The target is an L-2-amino-thiazoline-4-carboxylic acid hydrolase from Desulfovibrionaceae. Its site is a surface made mostly of beta strands and neighbouring loops, and the binder is a nanobody of 123 residues. All structures and binding effects are computed, and none has been tested by experiment.

Target sequence: MDFSDVTREVPLLARRMIEAQMLWQVYETTREADGREKALATVARAVETAAAEAGRAFAAMAPKGPCFEHFKTILAIWKHGGALTIEHVHDTDSVLTFSVTRCLYVEAYRAMGIPPELLPLLSCARDAPFAAAYHPALEFDRPCTIGEGAEACLFRFTWRD

Starting nanobody: EVQLLESGGGEVQPGGSLRLSCAASGFTFSDFWMSWYRQAPGKQREWVSTILPEGVAYYAESVKGRFTISRDNAKNTLYLQMSSLRAEDTAVYYCAKHGSDPGEKPRKNATYWGQGTLVTVKP

Modelled complex:
């Protein structure tokens, strides 16, 4: 049995919520044993490592090797099932920008009761390590996020050859 | 040689207004998101507002309704109109450009900063 098939049909939002529940328990256990700062650092490192592995795995799926056109297909995965409301898309050979005006990942984590200090680590902190691990030509910038009080998360990806 | 030159800072009474300007050069201004950030003494730099090339603007909750970001693409100039100013708005305000130009090497942090302009709201 190819165990990757077991998780293939699980929507990304559902997978992130399941992961968040476990990471929340690890956070609480570590916080009680070693304090809040170490607990936050542990979760942050786990998410960073997992995001980098996912970026490399996504790059490996590219039929002719990683490229910007293949990278852009990630957006359909991220917004599957309406998980992201996306506006103001600008899409060229070297630039992809868009605004996220609603993010069900953050809404779900809040509804689960996840502590506010974990929310950015469980969601927003994935994006930079994912992009960096995908390919060195890929540049990521995000000046603001909904979690930080902005009206939107503003995403900019630039491909430098 | 991206250059961002802020001006228009100064002292103002609570409830007053100021207009900040940022003269930009060294890149095709109309292609890029432009932002204002601010840094109060002893605090981390915080995002204030971003404006897209087509003029759509986003604001931090703390300034929404009081600050208006705008741009003049013909003059390569970014503006921040601040009104109803409060003591907590006292900070150095920075103009920022997001993203490298095509053909530049990828950067870990692709935000370009001006040197800042001081806004002081009297107690």
């Amino acid at each position: 049995m190819d165990f990757s098939d077991v998780t293939r049909e699980v929507p990304l939002l559902a997978r992130r919520m399941i992961e968040a529940q476990m990471l929340w328990q690890v956070y609480e256990t570590t916080r009680e044993a070693d304090g809040r700062e170490k607990a936050l650092a542990t979760v942050a490192r786990a998410v960073e490592t997992a995001a980098a592995e996912a970026g490399r795995a996504f790059a490996a799926m590219a039929p002719k090797g990683p490229c910007f056109e293949h990278f852009k297909t990630i957006l359909a995965i991220w917004k599957h099932g309406g998980a992201l409301t996306i506006e103001h898309v600008h899409d060229t050979d070297s630039v992809l920008t868009f605004s996220v005006t609603r993010c069900l990942y953050v809404e779900a984590y809040r509804a689960m009761g996840i502590p506010p200090e974990l929310l950015p680590l469980l969601s927003c902190a994935r994006d930079a390590p994912f992009a960096a691990a995908y390919h060195p030509a890929l540049e990521f910038d995000r000046p603001c996020t909904i979690g930080e009080g902005a009206e939107a998360c503003l995403f900019r990806f630039t491909w430098r050859d | 040689e991206v250059q961002l030159l802020e001006s228009g800072g100064g002292e103002v009474q609570p409830g007053g207004s100021l207009r900040l300007s940022c003269a930009a050069s060294g890149f095709t201004f109309s292609d890029f998101w432009m932002s204002w950030y601010r840094q109060a003494p002893g605090k981390q730099r915080e995002w204030v507002s971003t404006i897209l090339p087509e003029g759509v603007a986003y604001y931090a909750e703390s300034v929404k309704g009081r600050f208006t970001i705008s741009r003049d693409n013909a003059k390569n100039t970014l503006y921040l109109q601040m009104s109803s100013l409060r003591a907590e708005d006292t900070a150095v305000y920075y103009c920022a450009k997001h993203g490298s130009d095509p053909g530049e090497k990828p950067r870990k942090n692709a935000t370009y900063w001006g040197q800042g302009t001081l806004v002081t709201v009297k107690p």

Residues are numbered sequentially along each chain, without an antibody scheme. In the starting model, the binder's W33 in CDR1 lies against target T97, P143 and L154 to R156, while framework W47 covers target P143, C144 and A150. CDR2 meets target H88, S99, E151, A152 and L154, and CDR3 hydrogen bonds to target E139, D141 and R160. Every mutation is in the binder, and each variant is compared with its parent, the best design so far.

The paired CDR3 mutations P102T and G103L compromise predicted affinity. In the parent, both positions only graze target R160, and P102 also grazes target S94. The variant cannot be placed reliably on the target. With so little contact at stake, the cause may be loop shape: proline restricts the backbone, and glycine permits turns that other residues resist. Neither mutation can be blamed alone, and both are dropped.

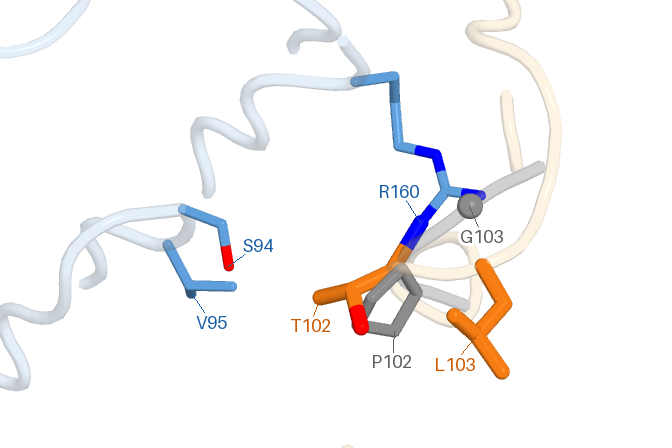
P102T and G103L near target S94, V95 and R160, with old side chains in gray, new ones in orange and target residues in blue. The close-ups each come from a single predicted structure, whose polar contacts are dashed; the text follows the consensus of the predictions, so the two can differ.

Modelled binding deteriorates sharply after T50W in CDR2. The small threonine rests against target L154, whereas the tryptophan variant has no dependable binding position. A large indole probably cannot fit where the surfaces already meet, and T50 stays.

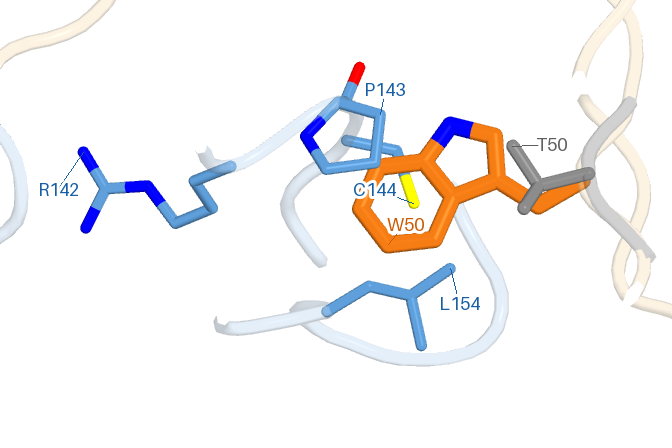
T50W laid onto the parent's pose, with target R142, P143, C144 and L154.

By the model's reckoning, the CDR2 variant L52S is a much weaker binder than the parent. Leucine lies against target H88, and with serine the arrangement of the complex becomes uncertain. A short, polar side chain likely offers too little surface to cover the histidine ring.

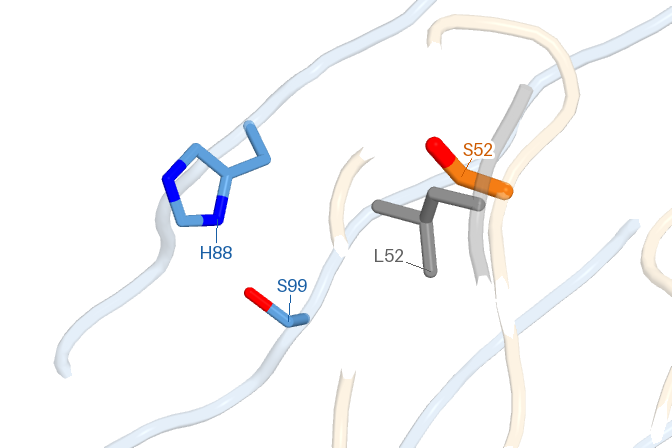
L52S beside target H88 and S99.

Back at position 50, T50Y greatly lowers predicted binding. The threonine contact with target L154 again gives way to a complex that cannot be modelled with confidence. Two aromatic replacements with the same result suggest that room here is limited.

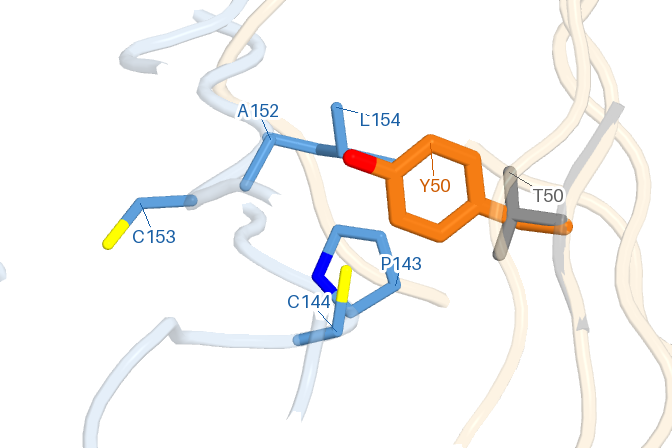
T50Y laid onto the parent's pose, with target P143, C144, A152 and L154.

Incorporating D31E and F32Y in CDR1 is expected to leave affinity about the same. D31 only brushes target R156, and E31 makes no lasting contact. F32 rests against that arginine, while Y32 just skims it and target R160. This part of the interface seems tolerant of conservative changes, but the pair brings no gain and is not kept.

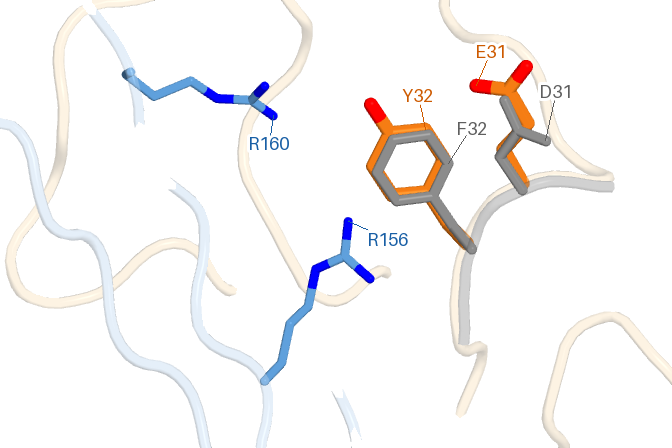
D31E and F32Y near target R156 and R160.

With Y58R in CDR2 and D101F in CDR3, the binder's hold is predicted to loosen greatly. Y58 normally hydrogen bonds to target S99 and lies against target A152 and L154, while D101 has a backbone hydrogen bond with target R160. No trustworthy complex emerges for the variant. Arginine may be a poor substitute for a ring on that nonpolar patch, although the phenylalanine could also contribute.

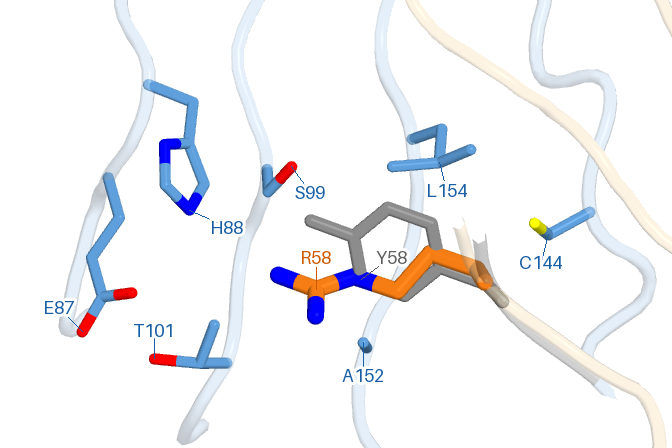
Y58R among target H88, S99, A152 and L154.

The Y58W mutation on its own severely compromises computed affinity. The model no longer settles on a placement, so no new contacts can be read. Tryptophan is aromatic but larger than tyrosine and lacks its hydroxyl, so it probably cannot combine the bond to target S99 with the fit against A152 and L154.

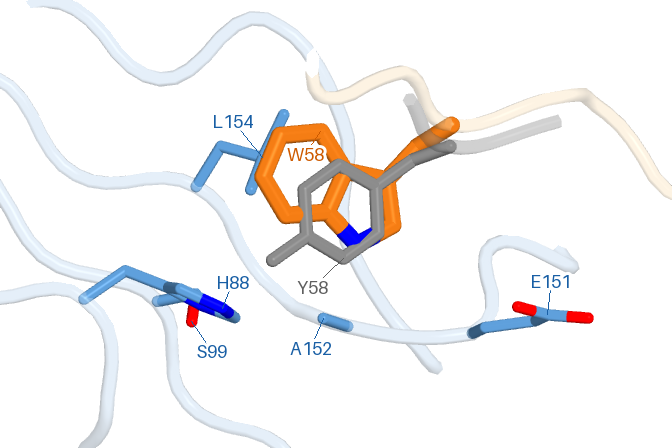
Y58W among target H88, S99, E151, A152 and L154.

Predicted binding remains comparable after P106E in CDR3. Proline sits against target A137 and R160, whereas glutamate only just reaches R160. Attraction between the opposite charges might offset the lost packing, though no salt bridge appears. The starting design remains the parent.

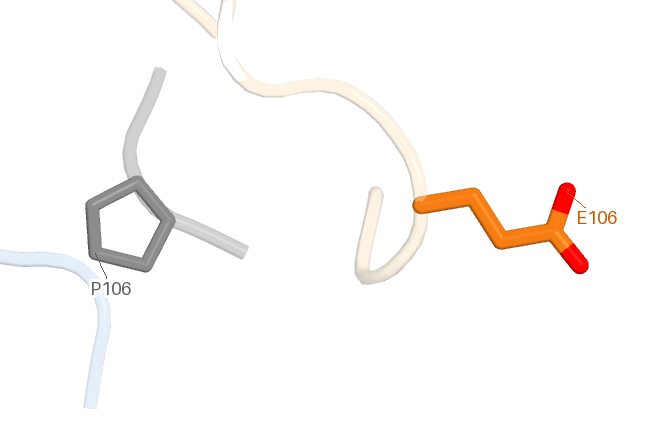
P106E with the parent laid onto the variant's pose and no target residue close enough to draw.

The model rates the CDR3 variant D101N a stronger binder than the parent. Aspartate and asparagine make the same backbone hydrogen bond with target R160, so the contacts do not explain the gain. Removing a negative charge while keeping the size may suit a loop that binds near target E139 and D141. D101N is carried forward.

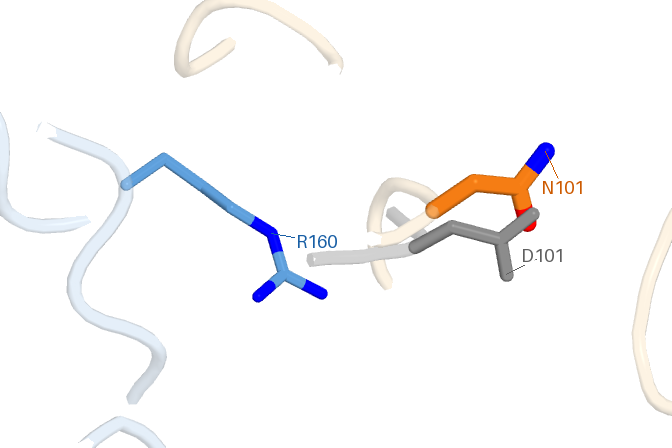
D101N beside target R160.

Together, L52F in CDR2 and K108R in CDR3 raise predicted binding. Where leucine meets target H88, phenylalanine lies against target L154. K108 has no persistent partner, while R108 lightly touches target A132 and F140. Elsewhere, the backbone hydrogen bond between binder E61 and target G149, also seen in the starting model, is regained, and binder F32 loses its packing against target R156. The new ring plausibly suits the nonpolar L154, but this variant cannot divide the credit. Both mutations join the parent.

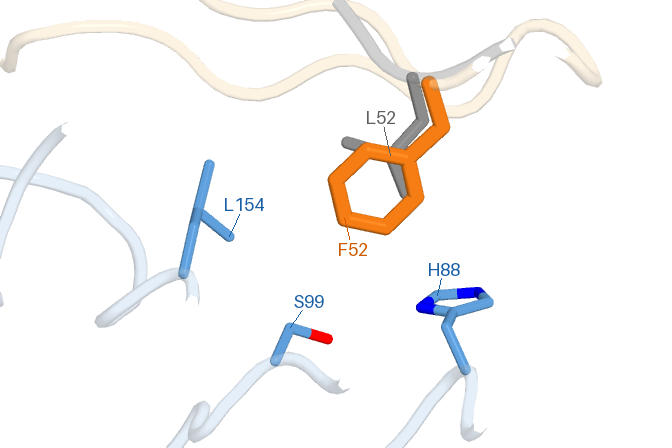
L52F with target H88, S99 and L154.

Incorporating V56N in CDR2 is expected to reduce affinity substantially. Valine presses against target H88, which asparagine hardly reaches. As with L52S, the inference is that this histidine is better covered by a nonpolar side chain than by a small polar one. V56 stays.

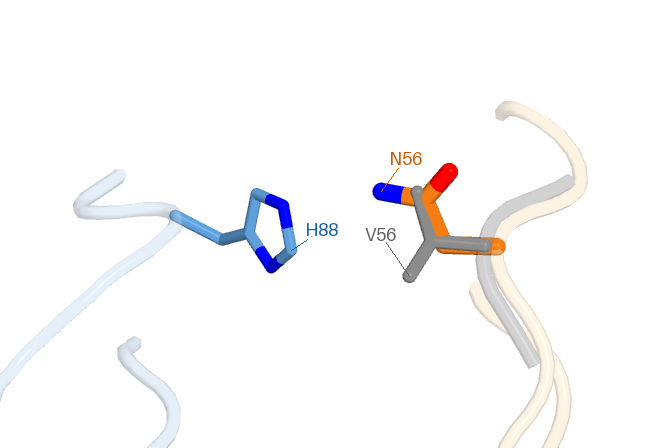
V56N beside target H88.

With Y58H present, the modelled hold on the target loosens markedly. Histidine keeps the contact with target L154 but loses tyrosine's hydrogen bond to S99 and its packing against S99 and A152. The bond between binder E61 and target G149 also disappears. Since a smaller ring and a larger one both fare badly, tyrosine seems to supply the reach and shape this patch needs.

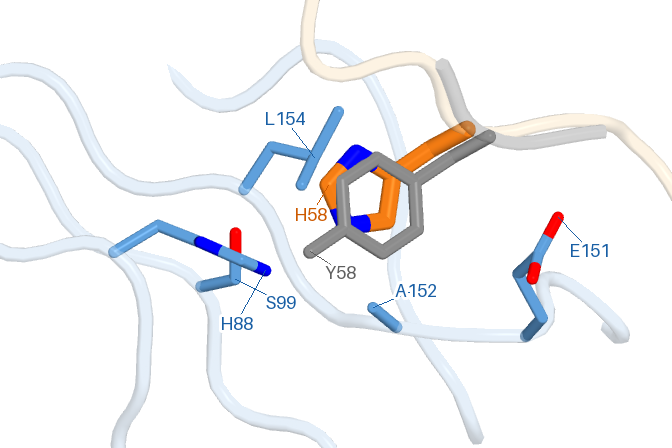
Y58H among target H88, S99, E151, A152 and L154.

The A110P mutation in CDR3 boosts predicted affinity. In the current parent, alanine only skims target E139 and D141, whereas proline settles against both. Binder F52 also gains contact with target H88. The proline ring adds surface and may stiffen the loop in a shape suited to the site. This variant becomes the parent.

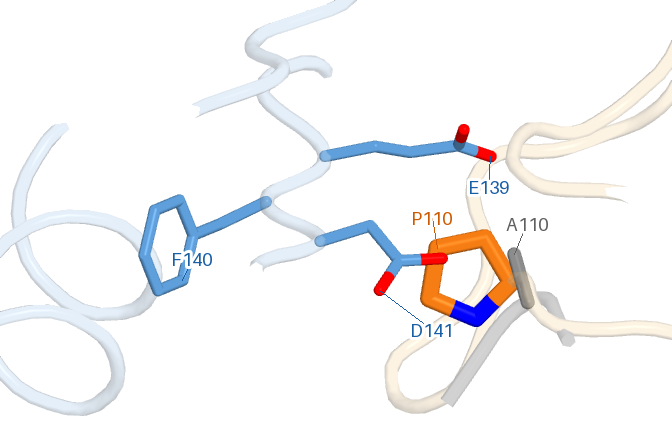
A110P beside target E139, F140 and D141.

By the model's estimate, the R108G variant binds far more weakly than the parent. Arginine's light contacts with target A132 and F140 vanish, and the binder shifts on the site. Binder F52 leaves target H88, and backbone hydrogen bonds are lost from binder H98 to target R156 and from binder S100 to target R160. Such widespread losses suggest that glycine makes CDR3 too flexible, so a residue with little direct contact may still support its neighbours. R108 stays.

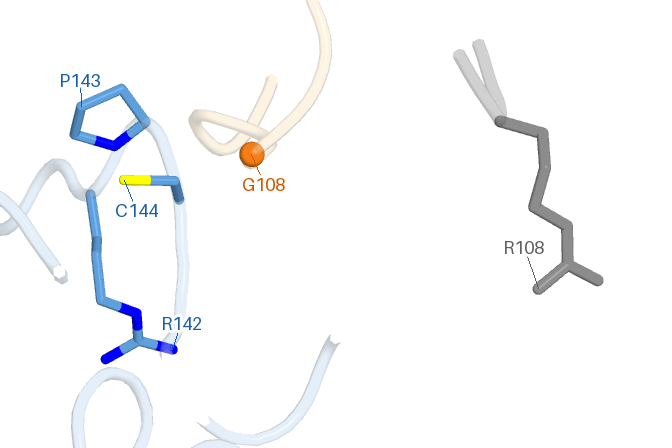
R108G with the parent laid onto the variant's pose, showing target R142, P143 and C144.

In CDR2, F52I lowers computed binding. Phenylalanine spans target H88 and L154, but isoleucine reaches only H88, and binder Y58 stops packing against target S99. The aromatic ring appears to bridge a gap that an aliphatic side chain does not, and F52 is retained.

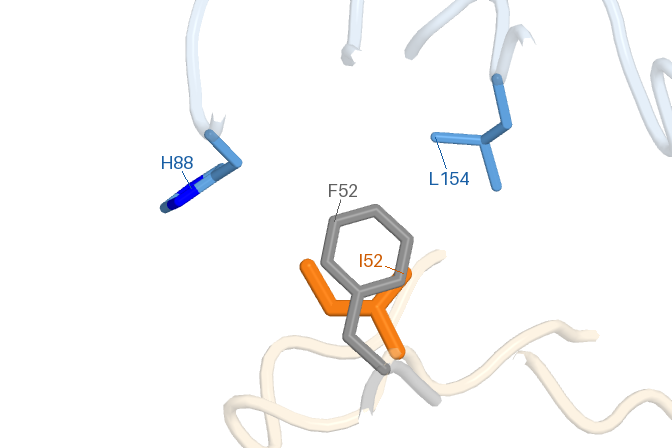
F52I with target H88 and L154.

Incorporating P106M is predicted to reduce affinity greatly. Proline now lies against target P136, A137 and R160, and the methionine variant cannot be positioned with any certainty. Loss of proline alone is an incomplete explanation, because glutamate is tolerated here in the starting design. Either the kind of side chain or the changed parent may matter, and the contacts do not say which.

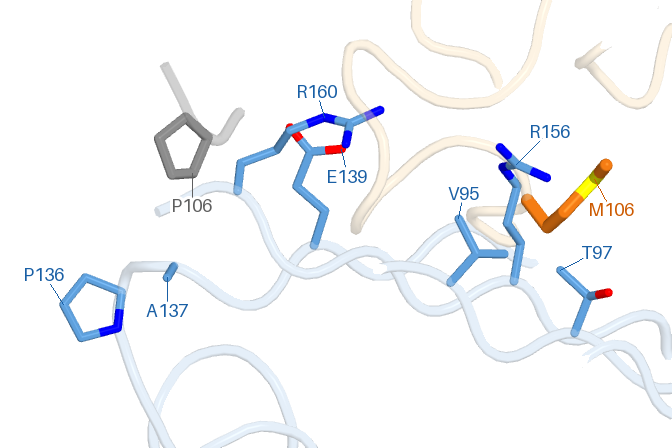
P106M laid onto the parent's pose, with target P136, A137, E139 and R160.

With D31W and P106W together, the binder's hold is expected to loosen severely. The pair replaces a marginal contact with target R156 and proline's fit against target P136, A137 and R160, leaving no reliable model of the complex. A bulky nonpolar residue at 106 is a plausible cause given P106M, but D31W is not tested alone. Neither mutation is kept.

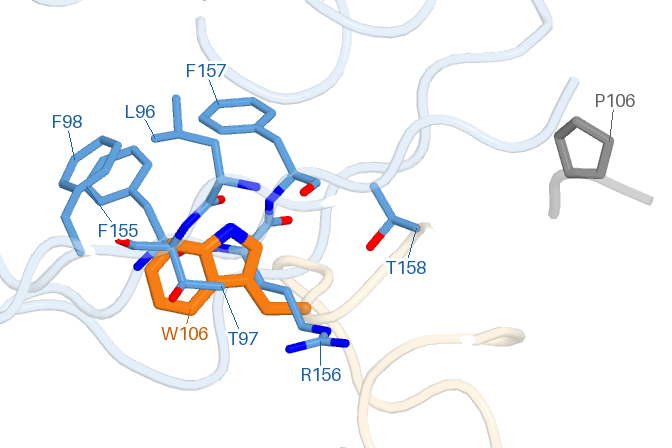
P106W laid onto the parent's pose, with target T97, F98, F155 and R156.

The best design overall carries L52F, D101N, K108R and A110P. It is predicted to bind far better than the starting nanobody, and its interface is modelled with confidence.

Final nanobody: EVQLLESGGGEVQPGGSLRLSCAASGFTFSDFWMSWYRQAPGKQREWVSTIFPEGVAYYAESVKGRFTISRDNAKNTLYLQMSSLRAEDTAVYYCAKHGSNPGEKPRRNPTYWGQGTLVTVKP

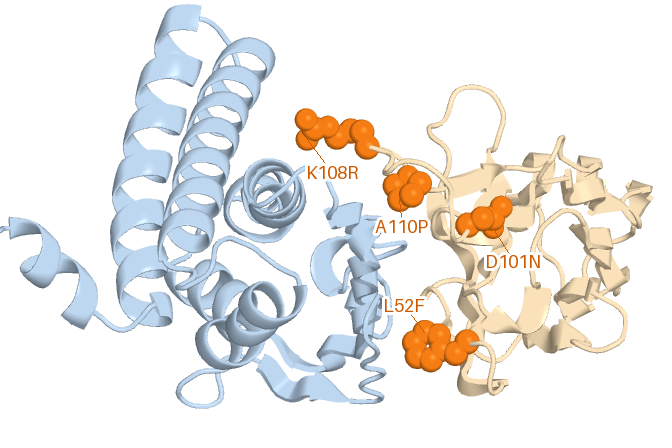
The whole final complex, with the target in pale blue, the binder in pale orange and side chains that differ from the start as orange spheres.

The predictions favor a binder that covers target H88, P143 and L154 with closely fitted, largely nonpolar side chains. In CDR2, that means a small threonine at 50, phenylalanine at 52 to span target H88 and L154, valine at 56, and tyrosine at 58 to combine packing with a hydrogen bond to target S99. Binder W33 and W47 pack around target P143, binder Y37 bonds to that proline's backbone, and binder K64 forms a salt bridge with target E151, although no variant tests these positions.

Along target E139, D141 and R160, the predictions favor a CDR3 that preserves the hydrogen bonds of binder H98, S100, R107 and T111, with neutral asparagine at 101, proline at 110 and, less certainly, proline at 106 and arginine at 108. They argue against large aromatics at 50, small polar residues at 52 or 56, replacing Y58, bulky nonpolar residues at 106, glycine at 108, and exchanging the P102 and G103 pair, even though that pair scarcely meets the target.